Engineer: The target is an Nlp family transcriptional regulator from Rhodobacterales, possibly just one domain of it: MSVDLQRHELIKFRLRSGGSSFAQVARTEGVLPSSVTVVSQGYRRSHRIQAAIARALGTTAQELFPERYPAKEDDMQK

The starting binder is a nanobody: DVQLVESGGGLVQPGGSLRLSCAASGFTFSSYDMGWFRQAPGKEREFIGAIFVKGDSTFYAVSEKGRFTISRDNSKNTLYLQMNSLRPEDTAVYYCAATKGVLFLDGSIKYWGQGTLVTVSS

Folding the sequences together gives this model.
């Protein structure tokens, strides 16, 4: 589990600066606001929610949460 | 060649103030988000705060508690960090950083400065 509350607060700030919010991301995706929050914090993983946050920030989920997306392949011999 | 050169570090007594500068060259300064990190001996590098191109808005790490102010002067290609009420635990090498990424994440920093040492001690 990789919890990063500093990044979470930075994401929150950048969403609001752009006229969005975790609540707006949740509304758009049809999920609970608490689900978006815990995924942003790192208590939960969800590519769908991570991608939705990244889209609202104009970037990719890999850029925003690089530790949740290993390099192109799993090095465990696939 | 891109350069970020920090200056203004040195020895200061507890409770004192210090202003760091970061002179930038080799890129379009006004189009990059800029920020400060620090690294104390034996510790991981710590984010201090950033100033963003959009609206010149500033964001500070919760740990600094309002003692630091980030500003920039695009006409001089210079980023500033004003540090007040300094404490021994503020002793660290201070680095400026530049990115066009969305956040100030270590992997998204495009340019790093060399660092300037700040020592807070009697």
């Amino acid at each position: 589990m990789s919890v990063d509350l500093q990044r979470h607060e930075l994401i929150k700030f950048r969403l609001r600066s752009g006229g969005s919010s975790f609540a707006q991301v949740a509304r758009t995706e049809g999920v609970l606001p608490s689900s978006v929050t815990v995924v942003s914090q790192g208590y939960r993983r969800s590519h769908r929610i991570q991608a939705a946050i990244a889209r609202a920030l104009g970037t990719t989920a890999q850029e925003l949460f690089p530790e949740r997306y290993p390099a192109k392949e799993d090095d465990m011999q696939k | 060649d891109v350069q970020l050169v920090e200056s203004g570090g040195g020895l200061v007594q507890p409770g004192g103030s210090l202003r760091l500068s970061c002179a930038a060259s080799g890129f379009t300064f006004s189009s990059y988000d800029m920020g400060w990190f620090r690294q104390a001996p034996g510790k991981e590098r710590e984010f201090i705060g950033a100033i963003f191109v959009k609206g010149d808005s500033t964001f500070y790490a919760v740990s600094e508690k309002g003692r630091f102010t980030i500003s920039r002067d695009n006409s001089k290609n210079t980023l500033y960090l004003q540090m007040n009420s300094l404490r021994p635990e503020d002793t660290a090498v201070y680095y400026c950083a530049a990115t066009k990424g969305v956040l100030f994440l270590d992997g998204s920093i495009k340019y790093w400065g060399q660092g300037t040492l700040v020592t807070v001690s009697s």

How does it sit on the target?

Analyst: The structures and the direction of every binding change are computed, with no measurement to confirm them. Numbering is sequential along each chain and follows no antibody scheme.

The site is mostly helical. In the binder's CDR3, L103 nestles among target R7, L10, I11, R14 and L64, and L105 rests on target R7 and L64. Binder V102 lies against target L57 and T59 and makes a backbone hydrogen bond to target R14, which also forms a salt bridge with D33 of CDR1. From CDR2, F52 covers target L10, F13 and R14, while F59 covers target E9, L10 and F13. Framework residue F47 meets target Q6.

Engineer: Would F52N be a step backward for this binder?

Analyst: Yes, predicted binding worsens. The phenyl ring lies on target L10, F13 and R14, a largely nonpolar surface that a small, polar asparagine probably covers poorly. The variant cannot be placed reliably, so its contacts are unknown.

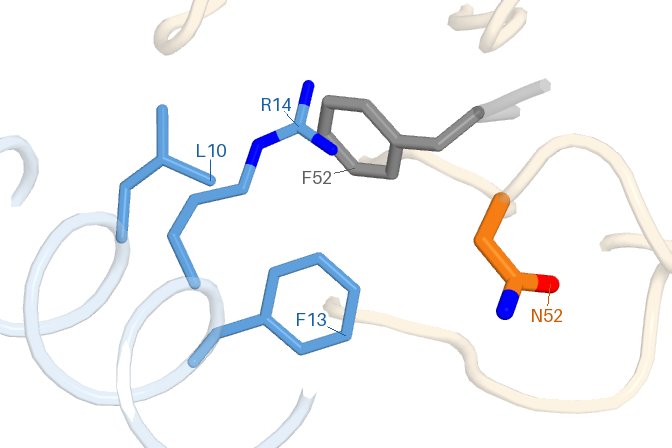
F52N with target L10, F13 and R14, showing the old side chain in gray, the new in orange and target residues in blue. The close-ups each come from a single predicted structure, whose polar contacts are dashed; a bond that most other predictions lack is treated as absent in the text.

Engineer: Does L103D push affinity up or down?

Analyst: Far down, in the prediction. Leucine sits among target L10, I11 and L64, flanked by R7 and R14, whereas aspartate yields no dependable pose. Burying a charge there likely costs more than those arginines can repay.

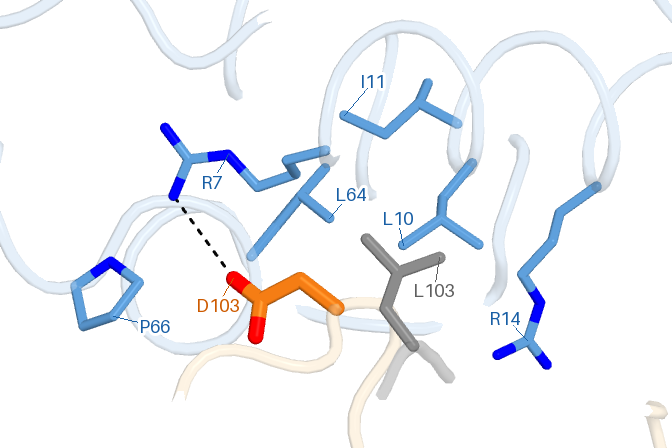
L103D with target R7, L10, I11, R14 and L64.

Engineer: Say what G101K does to the interaction with the target.

Analyst: It is predicted to tighten it, making this the best design so far. Glycine at this CDR3 position only grazes target E63, while lysine lies against it. The added surface and opposite charges plausibly help, though no salt bridge appears.

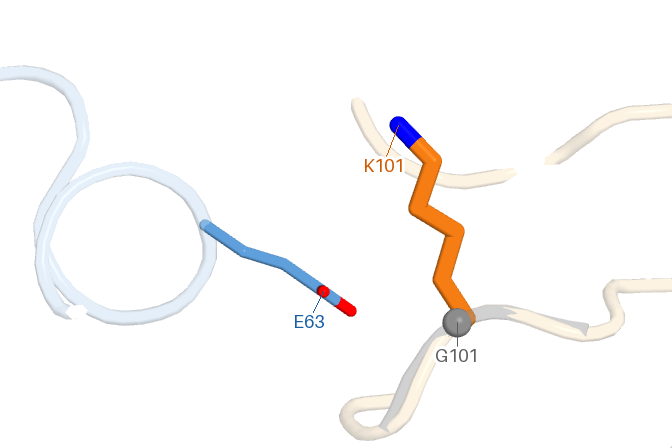
G101K with target E63.

Engineer: Should the F52Y variant bind worse than the best design so far?

Analyst: Yes, it is expected to bind worse. Tyrosine keeps target F13 and R14 but gives up L10, which binder L105 picks up. The added hydroxyl may be awkward in this nonpolar setting.

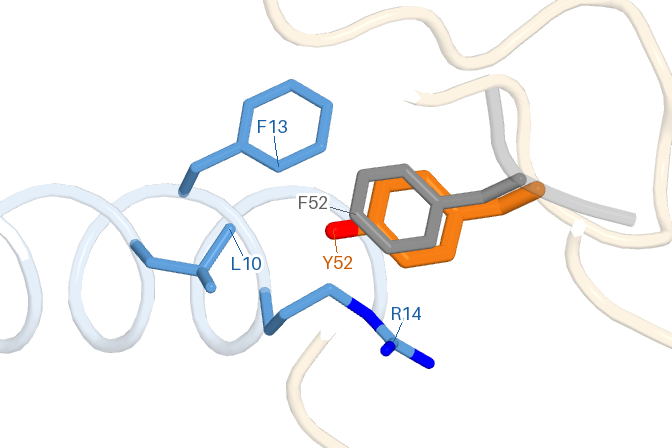
F52Y with target L10, F13 and R14.

Engineer: Up, down or flat: how does V53R affect binding?

Analyst: Down, as modelled. Neither residue at this CDR2 position holds a steady contact with the target, although target L10 passes from binder F52 to binder L105. Arginine may disturb the loop, but the contacts give no clear cause.

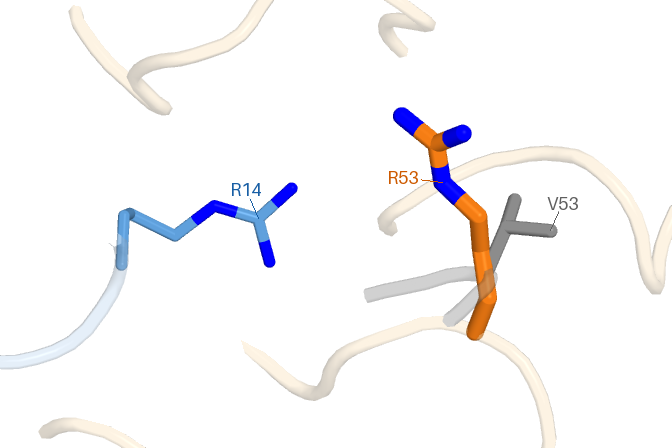
V53R with target R14.

Engineer: Determine whether binding rises after K101R.

Analyst: No, predicted binding stays flat, so lysine remains. Arginine turns the packing against target E63 into a salt bridge, which suggests that either long, positive side chain serves. Target L10 again passes from binder F52 to L105, so that shift alone is a weak explanation for the losses with F52Y and V53R.

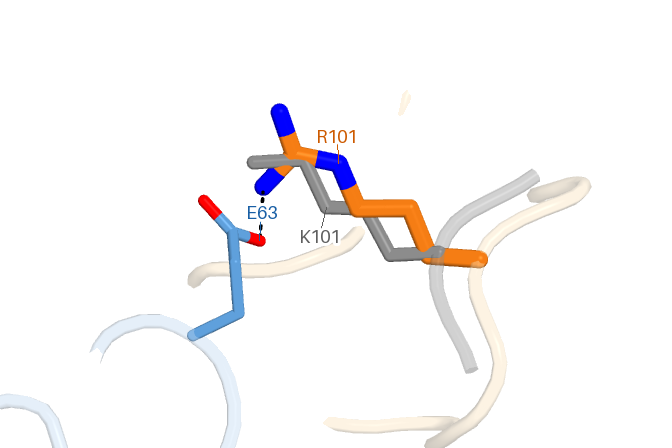
K101R with target E63.

Engineer: Would L105V be a step backward?

Analyst: No, a predicted step forward, and it joins G101K in the best design so far. Leucine leans on target R7, while the shorter valine has no lasting contact. Elsewhere, binder V62 gains target E9 and binder V102 gains target L64, as binder L103 loses target L10 and I11. The benefit seems indirect, perhaps from letting the binder settle differently.

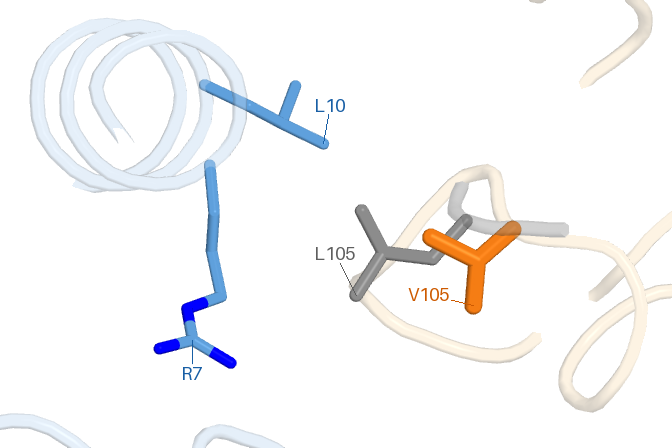
L105V with target R7 and L10.

Engineer: In your view, does K54E move affinity up or down?

Analyst: Down, by the prediction. This CDR2 lysine rests on target S17 and hydrogen-bonds to its backbone. Glutamate hardly reaches that serine, and binder V102 loses target L64. A likely reason is that glutamate cannot donate a hydrogen bond as lysine does.

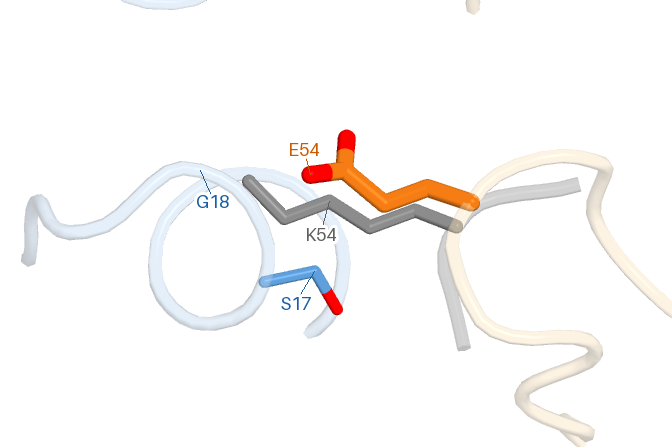
K54E with target S17 and G18.

Engineer: What does V102T do to the interaction?

Analyst: It is predicted to loosen it greatly. Threonine preserves the backbone hydrogen bond to target R14 and the packing on target L57 and T59, but loses L64. Binder V62 also loses target E9, while binder L103 regains target L10 and I11. Threonine is nearly valine's shape, so the cost probably comes from putting a hydroxyl where a methyl suits the target's leucines.

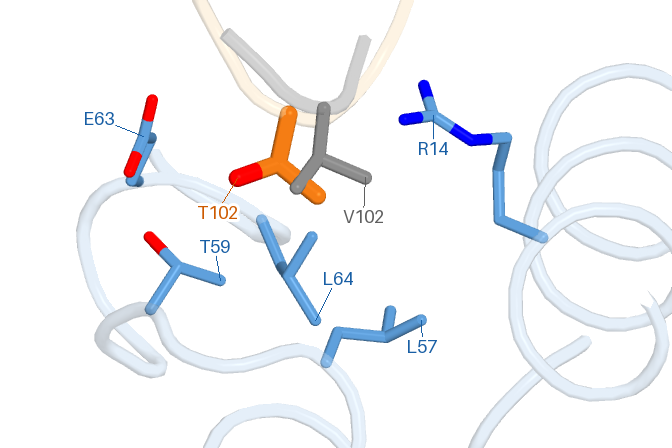
V102T with target R14, L57, T59 and L64.

Engineer: Should F52V+F104W bind worse than the best design so far?

Analyst: Yes, its computed binding is worse. Valine keeps target F13 but loses R14. In CDR3, tryptophan presses on target L10, which phenylalanine only brushes. Binder S57 gains target F13, and binder V102 adds packing on target R14. Losing the ring at position 52 may outweigh these gains, but the two mutations cannot be separated here.

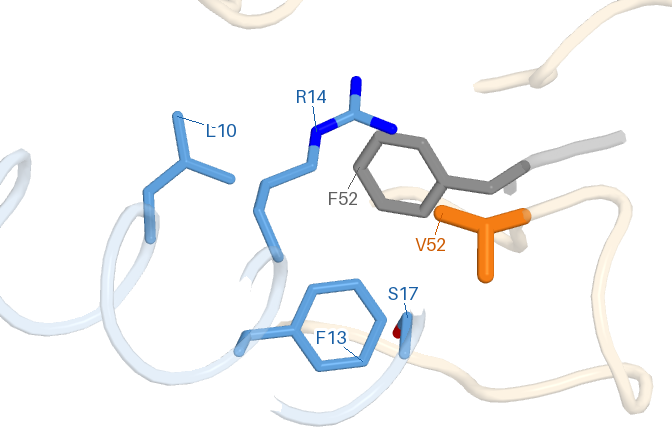
F52V with target L10, F13, R14 and S17.

Engineer: Up, down or flat for F52D+F59I?

Analyst: Sharply down, as modelled. Aspartate keeps target F13, loses R14 and hydrogen-bonds to S17. Isoleucine retains target E9, L10 and F13. Binder D33, F47 and S57 add packing on target R14, Q6 and F13, respectively. These extra contacts apparently cannot replace two aromatic faces, though each mutation's share is unknown.

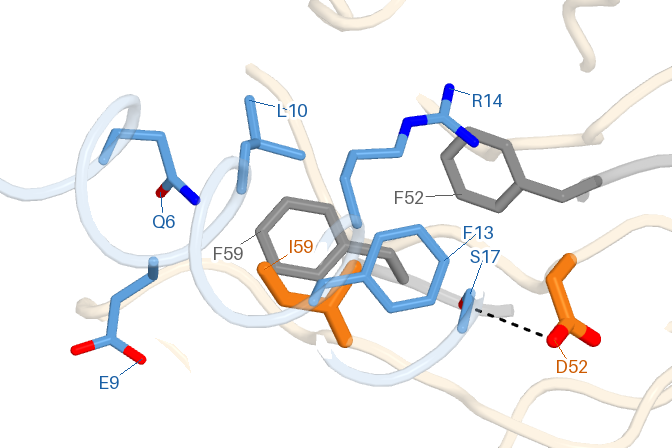
F52D+F59I with target Q6, E9, L10, F13, R14 and S17.

Engineer: Does binding rise after D33I+V102I?

Analyst: No, predicted binding falls steeply. D33I removes the charge that pairs with target R14, and V102I adds bulk where valine meets target L57, T59 and L64. Either could hurt, and without a trustworthy pose the new contacts are unknown.

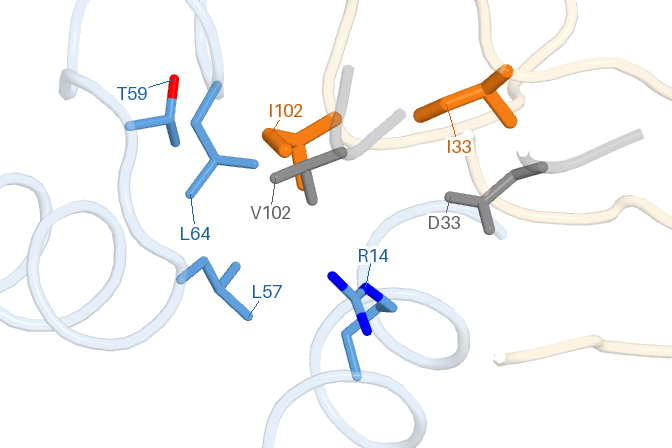
D33I+V102I with target R14, L57, T59 and L64.

Engineer: Would F59L set this binder back?

Analyst: Yes, predicted binding becomes much worse. Leucine holds target L10 and F13 but no longer reaches E9. Binder V102 loses target L64, while binder L103 recovers target L10 and I11. The broad, flat ring seems to matter beyond being hydrophobic, which also fits the variant containing F59I.

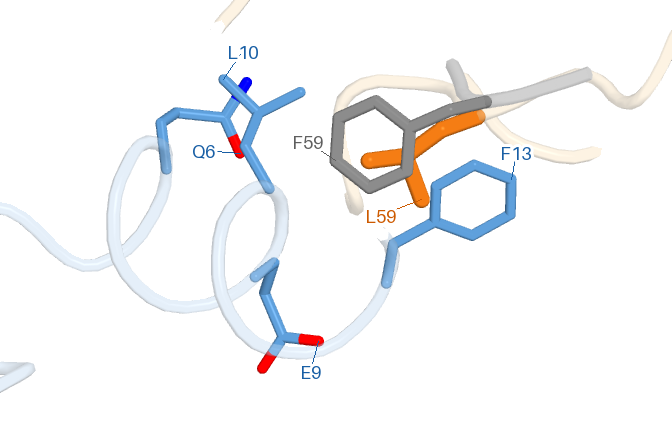
F59L with target Q6, E9, L10 and F13.

Engineer: Which way does D106E+G107R push affinity?

Analyst: Up, in the prediction, and both mutations enter the best design so far. Neither original CDR3 residue steadily touches the target, nor does the new glutamate. The arginine hydrogen-bonds to the backbone of target E63 and L64 and lies against P66, despite the like charge of target R7 nearby. Binder L103 regains target L10 and I11, and binder V102 loses target L64. The new hydrogen bonds are a plausible reason, but neither mutation appears alone, so the credit belongs to the pair.

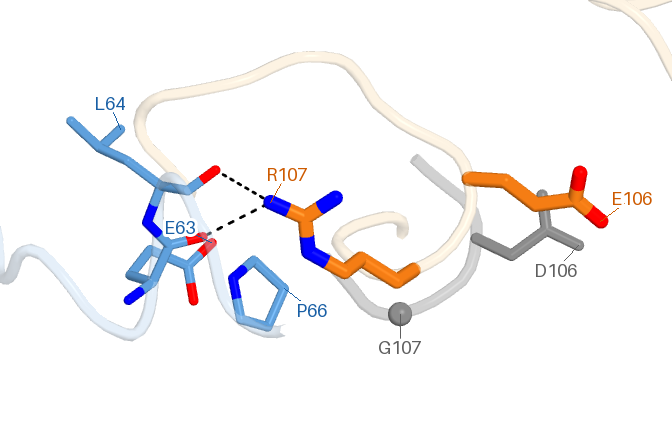
D106E+G107R with target E63, L64 and P66.

Engineer: Say what F52Y+L103W does to the interaction.

Analyst: It is expected to loosen it severely. Beforehand, binder F52 covers target F13 and R14, and binder L103 fits among target R7, L10, I11 and L64. Afterward, the pose is uncertain. Tyrosine is already unfavorable alone in an earlier design, and tryptophan may be too large for the leucine's place.

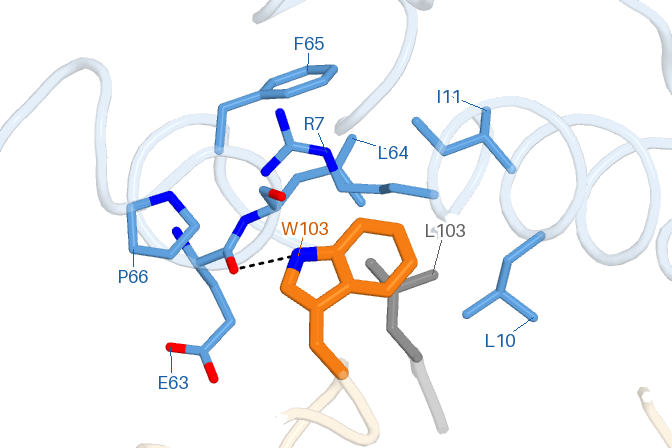
L103W with target R7, L10, I11, L64 and their neighbors.

Engineer: Should S31T bind worse than the best design so far?

Analyst: No, it is predicted to bind about the same, and serine stays. Neither side chain at this CDR1 position steadily engages the target, so the extra methyl presumably has little to affect.

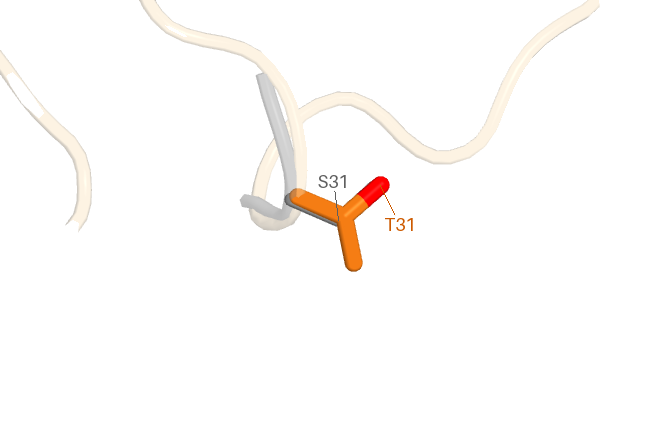
S31T, with no target residue close enough to draw.

Engineer: Up, down or flat: how does D56G affect binding?

Analyst: Flat, as computed, so aspartate stays. This CDR2 position has no stable target contact before or after, which probably explains why removing its charge matters little.

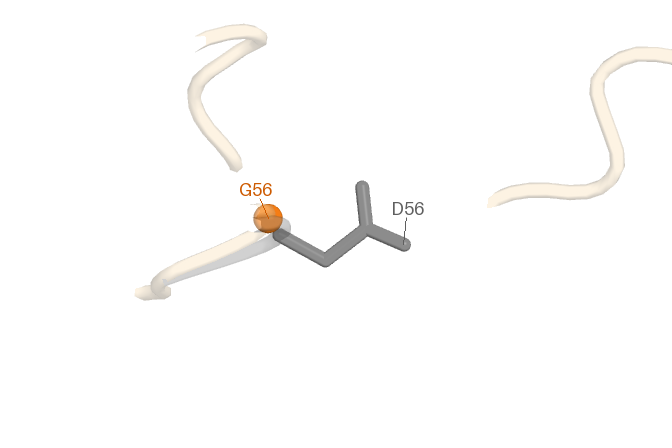
D56G, with no target residue near enough to show.

Engineer: Which design is best overall?

Analyst: The one carrying G101K+L105V+D106E+G107R: DVQLVESGGGLVQPGGSLRLSCAASGFTFSSYDMGWFRQAPGKEREFIGAIFVKGDSTFYAVSEKGRFTISRDNSKNTLYLQMNSLRPEDTAVYYCAATKKVLFVERSIKYWGQGTLVTVSS

It is predicted to bind far better than the start, and its modelled interface is confident. Alongside the original core and the contacts of binder R107, binder S108 hydrogen-bonds to target E63. Framework residue V62 rests on target Q6 and E9, with a backbone hydrogen bond to that glutamine.

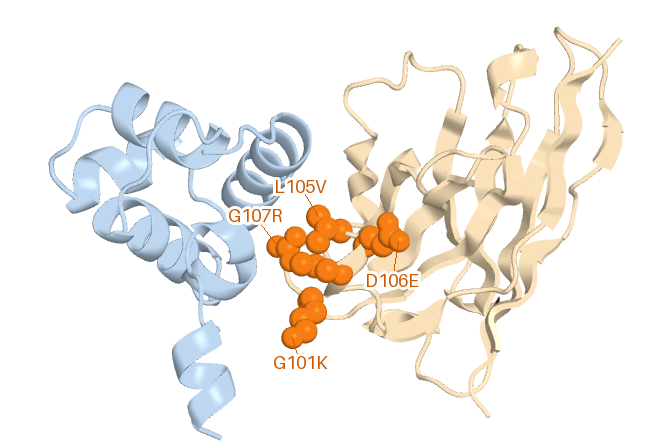
The final complex, with the target in pale blue, the binder in pale orange and side chains that differ from the start as orange spheres.

Engineer: What does this target want from a binder?

Analyst: The predictions favor a closely fitted nonpolar core: phenylalanines at binder positions 52 and 59 around target F13, valine at 102 against target L57 and T59, and leucine at 103 among target L10, I11 and L64.

Around that core, they favor lysine at binder position 54 near target S17, lysine or arginine at 101 near target E63, and valine over leucine at 105. They also favor binder E106 and R107 together, with the arginine reaching the target's backbone. Binder D33 keeps its salt bridge to target R14, although no trial isolates its value.

The predictions argue against polar residues at binder positions 102 and 103, replacing either core phenylalanine, arginine at 53 and glutamate at 54. Extra bulk at 102 or 103 is suspect too, though that evidence comes only from paired mutations. In this core, even swaps as mild as F52Y, F59L and V102T cost predicted binding.